Designing a minibinder against a Tenacibaculum POTRA domain

A site made of a helix lying beside a strand poses a mixed chemical problem. The strand offers backbone groups that need precisely placed hydrogen bond partners, while the helix sets greasy side chains among charged ones. A binder has to meet all of these with one small fold. Here the target is a POTRA domain-containing protein from Tenacibaculum sp. SG-28, and the binder is a 64-residue minibinder.

Target sequence: MRLFKNIGITTLLFLISSLLSAQEYNLKLSAKDNLDRQVLKSITHKNKFKTETALLLEFEKIEAILKRKGYFNYQYTTTKNRNTFTYKFTLQKKQT

Starting binder: SKKEILEALDKIEKPAVNVLFGTEGDGAEVTRNSEDDSSYTIIIAKTILRIIETIRKLLEELDQ

Modelled complex:
Amino acid sequence: MRLFKNIGITTLLFLISSLLSAQEYNLKLSAKDNLDRQVLKSITHKNKFKTETALLLEFEKIEAILKRKGYFNYQYTTTKNRNTFTYKFTLQKKQT
Amino acid sequence: SKKEILEALDKIEKPAVNVLFGTEGDGAEVTRNSEDDSSYTIIIAKTILRIIETIRKLLEELDQ
Repeated sequence: MRLFKNIGITTLLFLISSLLSAQEYNLKLSAKDNLDRQVLKSITHKNKFKTETALLLEFEKIEAILKRKGYFNYQYTTTKNRNTFTYKFTLQKKQT
Repeated sequence: SKKEILEALDKIEKPAVNVLFGTEGDGAEVTRNSEDDSSYTIIIAKTILRIIETIRKLLEELDQ
């Protein structure tokens, strides 16, 4: 009786672990300035990726969108925690 | 073999990720700006990632 309950719990934990492994990389955009955060939130993008490559290619699209919005002199820093890739922006003043 | 190709892609991916995002885990910060797009190092790293993505997609199609 206890053995079957332990097998059921172990199977559930294994399934949960497999799902977590399938969900690998997260992209986050942040900024210190409130207005910069509002601009970043207006950009539609993917947040979860199977590979680091897919995440970094999505970020390239985000940069293109920022430039189309008139932000040509932005800076950012990168921070990686486990599989979460965070870009912290300073957008500078919009030009043109 | 497919396994050997995937392992080679993983080895190539890491240096490119380190160039674009950073090498150290906790607290490692890489400061970048919009002018970095013209850096040869950045361009090469992005090109490597596009190649990796293409090869991985082709390998997935072969499994289907």

Every structure and binding outcome here is a computed prediction, and none is a laboratory measurement. The starting binder lays its strand along target residues Y74 to T78, while its first and third helices meet the target helix that carries E52 to K67. Each variant is made from the best design so far, the incumbent, and compared with it.

Problem: How does a variant with F to H at position 21 and R to M at position 32 bind compared with the incumbent?

Solution: It is predicted to bind more weakly. Binder F21, in the first helix, lies against target L56, T78, T79, K80, F85 and Y87. Binder R32, in the strand, pairs backbones with target Y76 and rests against it. The variant has no reliable bound structure, so neither the more polar ring nor the lost charge can be singled out.

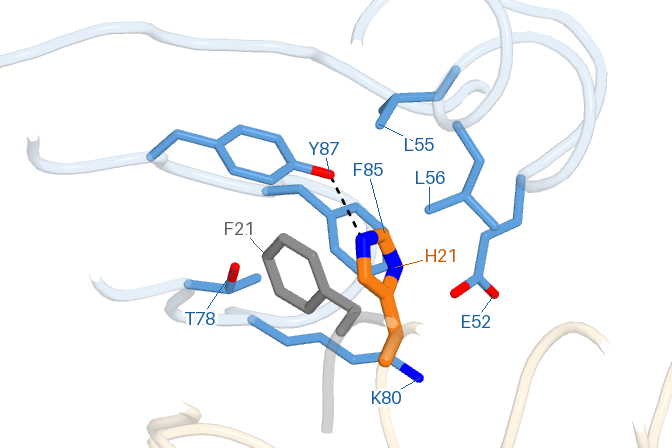
F to H at position 21 near target L56, T78, F85 and Y87, with the old side chain gray, the new one orange and target residues blue. Here and below, any dashes link polar atoms that lie close in one sampled model; some don't hold up in repeat predictions, and the text doesn't count them.

Problem: Is a variant with L to I at position 49 and R to L at position 56 likely to gain or lose affinity?

Solution: It is expected to lose affinity. In the third helix, binder I49 keeps target T53 and L56 and adds L57, while the new leucine at 56 settles against target T51. Binder E53 gains a hydrogen bond to target T53, but binder E13 loses both of its own to that residue. This exchange may cost more than the added packing returns.

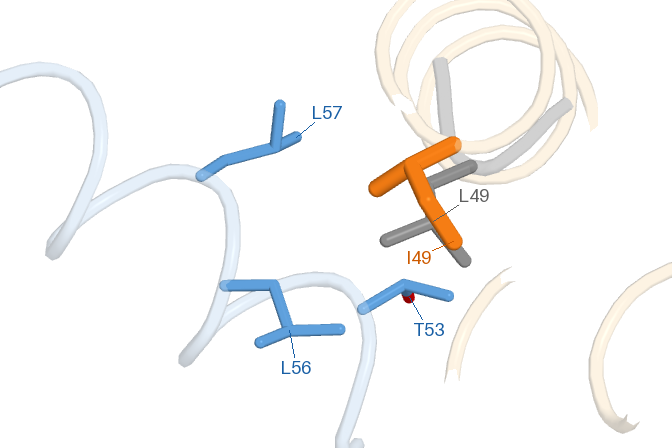
L to I at position 49, with target T53, L56 and L57.

Problem: A variant with F to L at position 21 binds about as well as the incumbent. True or false?

Solution: True, the predictions are about equal, and the incumbent stays. Binder L21 touches only target K80 and F85, and binder D26 gains a salt bridge to K80. An aromatic ring appears dispensable here.

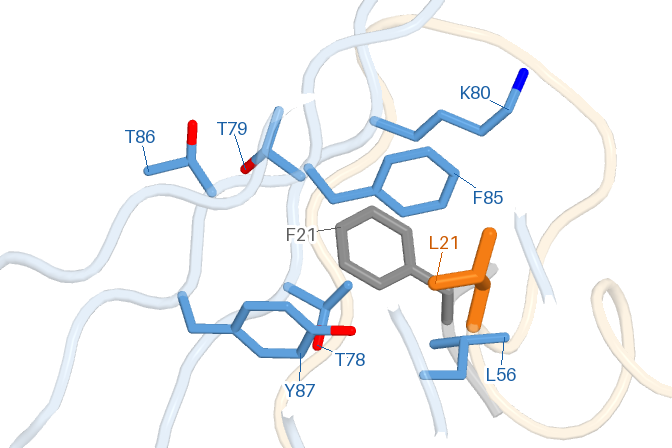
F to L at position 21, with target L56, K80, F85 and Y87.

Problem: Would R to S at position 32 with R to Y at position 50 be a gain or a loss for binding?

Solution: A large predicted loss. Serine lacks the long chain that binder R32 lays against target Y76, and tyrosine cannot reproduce the salt bridge from binder R50, in the third helix, to target E60. Either could matter, but the variant cannot be placed on the target with confidence.

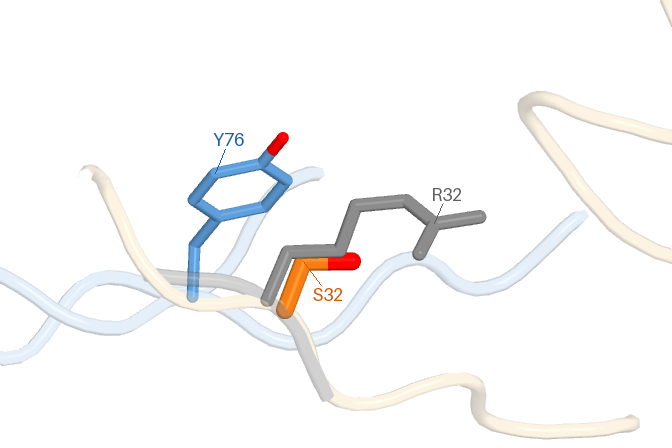
R to S at position 32, with target Y76.

Problem: Is a variant with V to A at position 30 a weaker or stronger partner?

Solution: Apparently neither in the prediction, so valine stays. This binder strand position pairs with target T78 through the backbone, and alanine preserves that bond, which probably explains why trimming the side chain matters little.

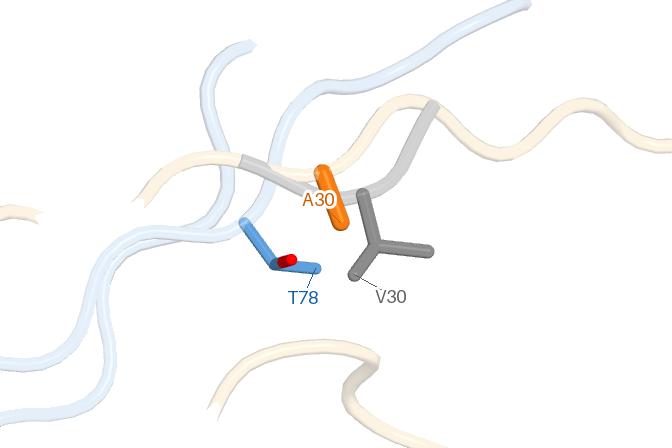
V to A at position 30, with target T78.

Problem: Does E to D at position 24 with E to D at position 53 reduce the binder's hold?

Solution: No, the predicted hold becomes firmer, and this variant is the new incumbent. In a binder loop, E24 has no lasting target contact, whereas D24 forms a salt bridge with target K80. In the third helix, binder D53 rests against target L57 as glutamate does. The new charge pair is a plausible cause, though the two replacements are not tested apart.

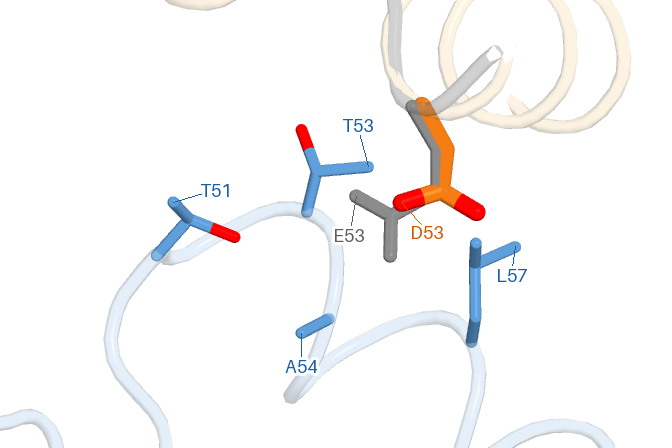
E to D at position 53, with target T53, A54 and L57.

Problem: How does a variant with N to T at position 33 compare with the incumbent?

Solution: It is predicted to bind about as well and is not kept. Both small polar side chains sit on the binder strand against target Q75, so threonine seems to do the same job.

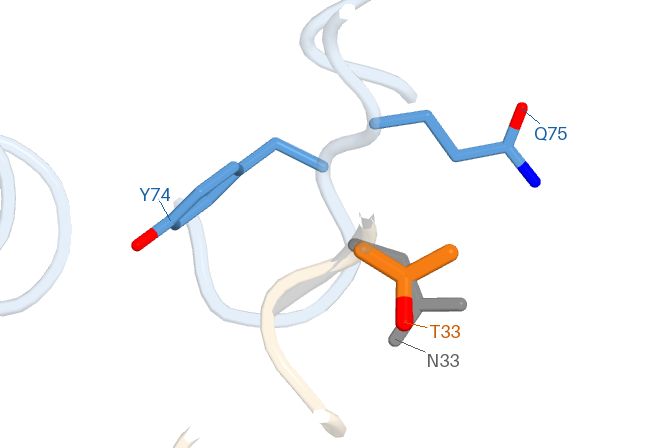
N to T at position 33, with target Y74 and Q75.

Problem: Is affinity likely to rise or fall with F to Y at position 21 and D to Y at position 53?

Solution: It is expected to fall sharply. One replacement adds a hydroxyl where binder F21 meets target L56, F85 and Y87, and the other puts a large ring beside target L57. A buried polar group or crowding could be responsible, but no dependable bound structure emerges to tell us.

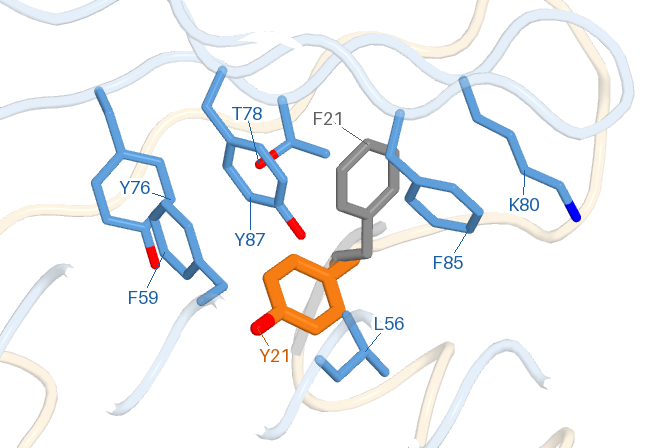
F to Y at position 21, with target L56, F59, F85 and Y87.

Problem: R to E at position 32 leaves binding about equal. True or false?

Solution: False, predicted binding is far worse, with no trustworthy placement on the target. Glutamate could in principle make the same backbone bond to target Y76, so this lone replacement points to the side chain. Arginine's contact with Y76 may matter, as may its positive charge near target E63.

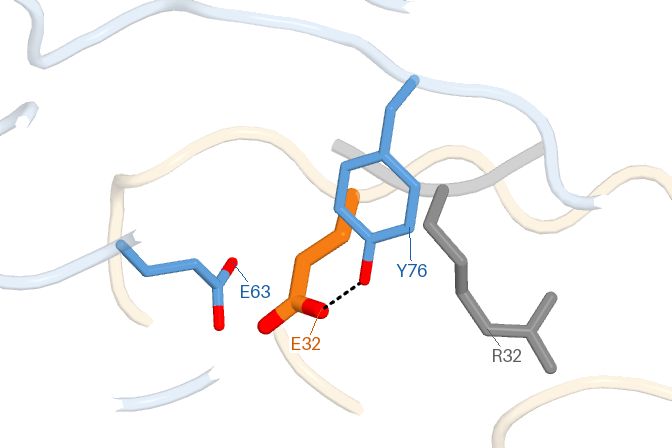
R to E at position 32, with target E63 and Y76.

Problem: Would V to I at position 30 with R to L at position 56 be a gain or a loss?

Solution: A predicted loss. Binder I30 retains the backbone pairing with target T78. Binder R56 only grazes target T51 and T53, and its replacement grazes T51 alone. Packing increases elsewhere, so the contacts do not explain the result. Both variants with leucine at binder position 56 fare worse, which casts suspicion on it without isolating it.

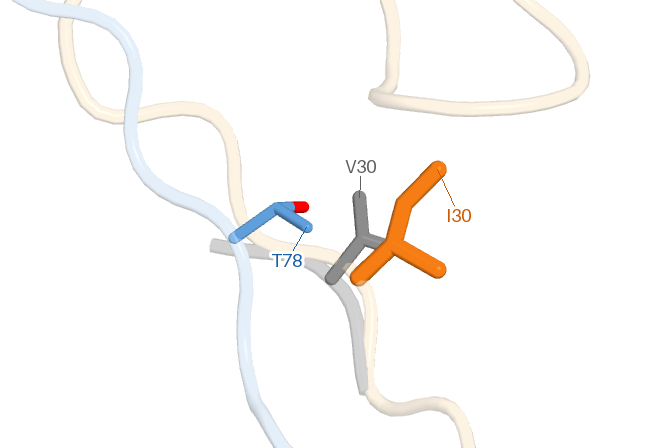
V to I at position 30, with target T78.

Problem: Do K to E at position 14 and F to W at position 21 make a weaker or stronger partner?

Solution: Much weaker, according to the prediction. In the first helix, binder K14 has a salt bridge to target E52 that the like-charged E14 cannot make. Binder W21 still meets target L56, T78, F85 and Y87, but gives up T79, K80 and the backbone hydrogen bond to T78. The bridge from binder D24 to target K80 also disappears. Charge reversal and extra bulk may both contribute.

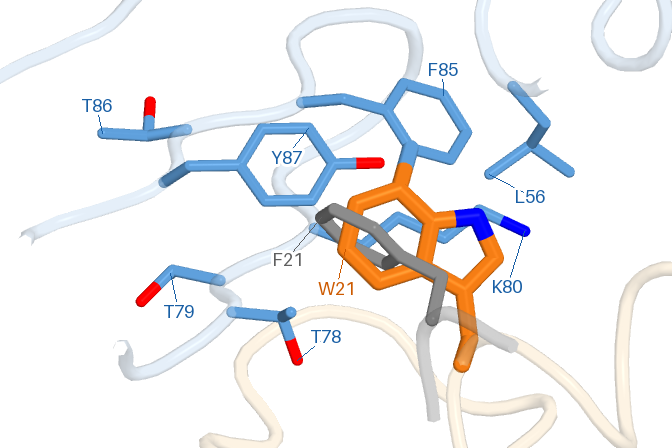
F to W at position 21, with target L56, T78, K80 and F85.

Problem: Does F to M at position 21 loosen the binder's hold?

Solution: No, the computed hold is firmer, and M21 joins the incumbent. It keeps the backbone hydrogen bond to target T78 and nestles against T78 and F85. The ring's other contacts go, as does the bridge from binder D24 to target K80, so contacts alone do not account for the gain. A flexible, unbranched hydrophobic chain may simply fit with less strain.

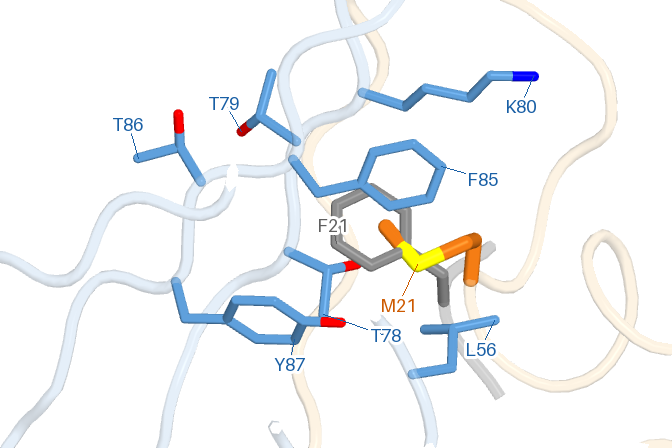
F to M at position 21, with target T78, K80, F85 and Y87.

Problem: How does a variant with V to P at position 30 bind relative to the incumbent?

Solution: It is predicted to bind far more weakly. The backbone pairing with target T78 vanishes, and binder P30 merely brushes target Y76, T77 and T78. Farther along, binder S34 loses a hydrogen bond to the backbone of target Y74. Proline has no amide hydrogen and restricts backbone shape, so it probably disrupts the pairing that alanine and isoleucine preserve.

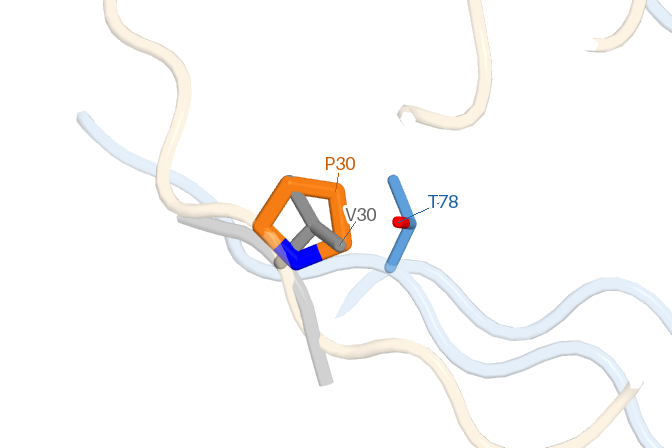
V to P at position 30, with target T78.

Problem: Is a variant with L to A at position 20 likely to gain or lose affinity?

Solution: It is expected to lose a great deal. Binder L20 reaches from the first helix to target L56, which alanine hardly touches. Despite new contacts with target T77, binder M21 and S34 lose hydrogen bonds to target T78 and Y74 respectively, and binder V17 leaves target F85. Leucine's hydrophobic bulk seems to help seat the wider interface.

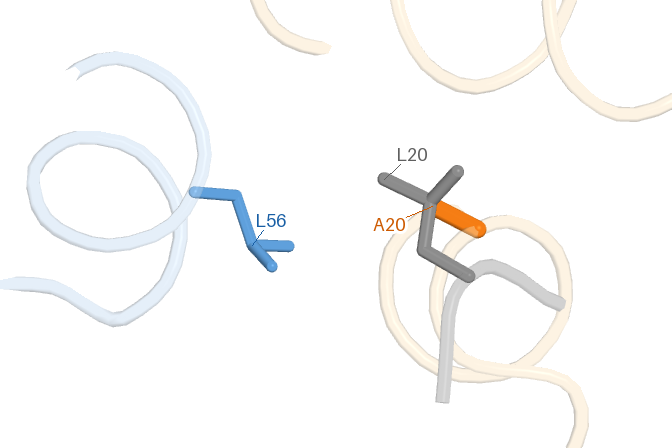
L to A at position 20, with target L56.

Problem: A variant with E to K at position 13 and D to E at position 37 roughly matches the incumbent. True or false?

Solution: False, its modelled binding is far worse. Binder E13, in the first helix, sits near the like charge of target E52, but also hydrogen bonds to the side chain and backbone of target T53. Lysine only skims both residues. In the second helix, binder E37 keeps the salt bridge to target K67 and adds a hydrogen bond to Y74, yet presses against the negative E63. The lost T53 bonds or the closer acids could explain the drop.

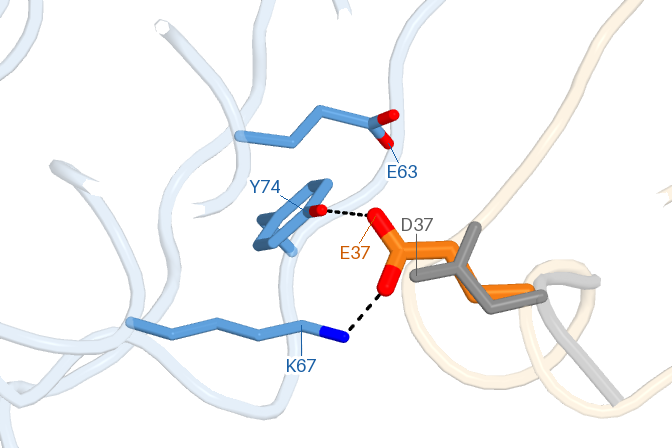
D to E at position 37, with target E63, K67 and Y74.

Problem: Would K to R at position 14 with K to R at position 46 be a gain or a loss?

Solution: A predicted gain, and both replacements enter the incumbent. Binder K14 has no persistent target contact at this stage, whereas R14 forms a salt bridge with target E52, although it also nears the positive K80. In the third helix, binder R46 keeps the bridge to target E63 and adds packing against E60. Binder D26, N33 and L49 gain contacts with target K80, Q75 and L57 respectively. Arginine's reach and broad charged tip may suit these acids, though neither replacement can take the credit alone.

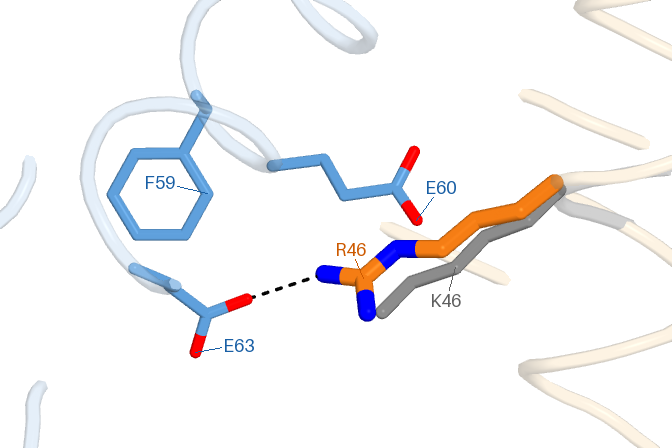
K to R at position 46, with target F59, E60 and E63.

Problem: Is a variant with S to P at position 34 a weaker or stronger partner?

Solution: Weaker, the prediction suggests. Binder S34, in the second helix, hydrogen bonds to the backbone of target F72 and Y74. Proline still touches Y74 but has neither a hydroxyl nor an amide hydrogen, and the missing bonds are the likely cost.

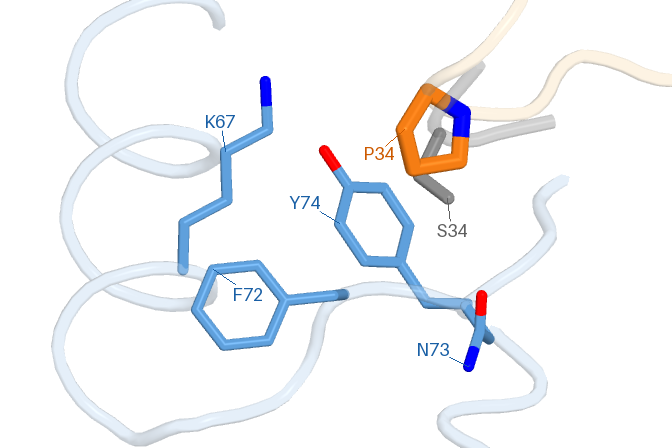
S to P at position 34, with target F72, N73 and Y74.

The best design overall carries K to R at positions 14 and 46, F to M at position 21, and E to D at positions 24 and 53. It is predicted to bind far better than the starting binder, with a confidently modelled interface.

Final binder: SKKEILEALDKIERPAVNVLMGTDGDGAEVTRNSEDDSSYTIIIARTILRIIDTIRKLLEELDQ

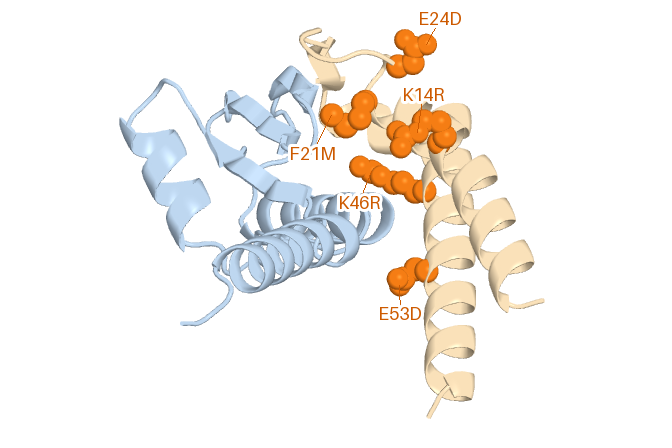
The final complex, with the target pale blue, the binder pale orange and side chains that differ from the start as orange spheres.

The predictions favor a binder that pairs its backbone with target T78, Y76 and Y74 through positions 30, 32 and 34. Position 30 accepts valine or alanine, position 32 does best with arginine among the residues tried, and serine at 34 supplies hydrogen bonds. Beside this pairing, they favor leucine at binder position 20 against target L56 and methionine at 21 against target T78 and F85.

Around that core, the favored design meets target E52, E63 and E60 with arginines at 14, 46 and 50, and target K80 and K67 with aspartates at 26 and 37. It also keeps binder E13 bonded to target T53 and binder L49 against the target's helical leucines. The predictions argue against proline at 30 or 34, glutamate at 32 and alanine at 20. More tentatively, because these come only in pairs of replacements, they discourage polar or larger rings at 21, leucine at 56 and charge reversals at 13 or 14.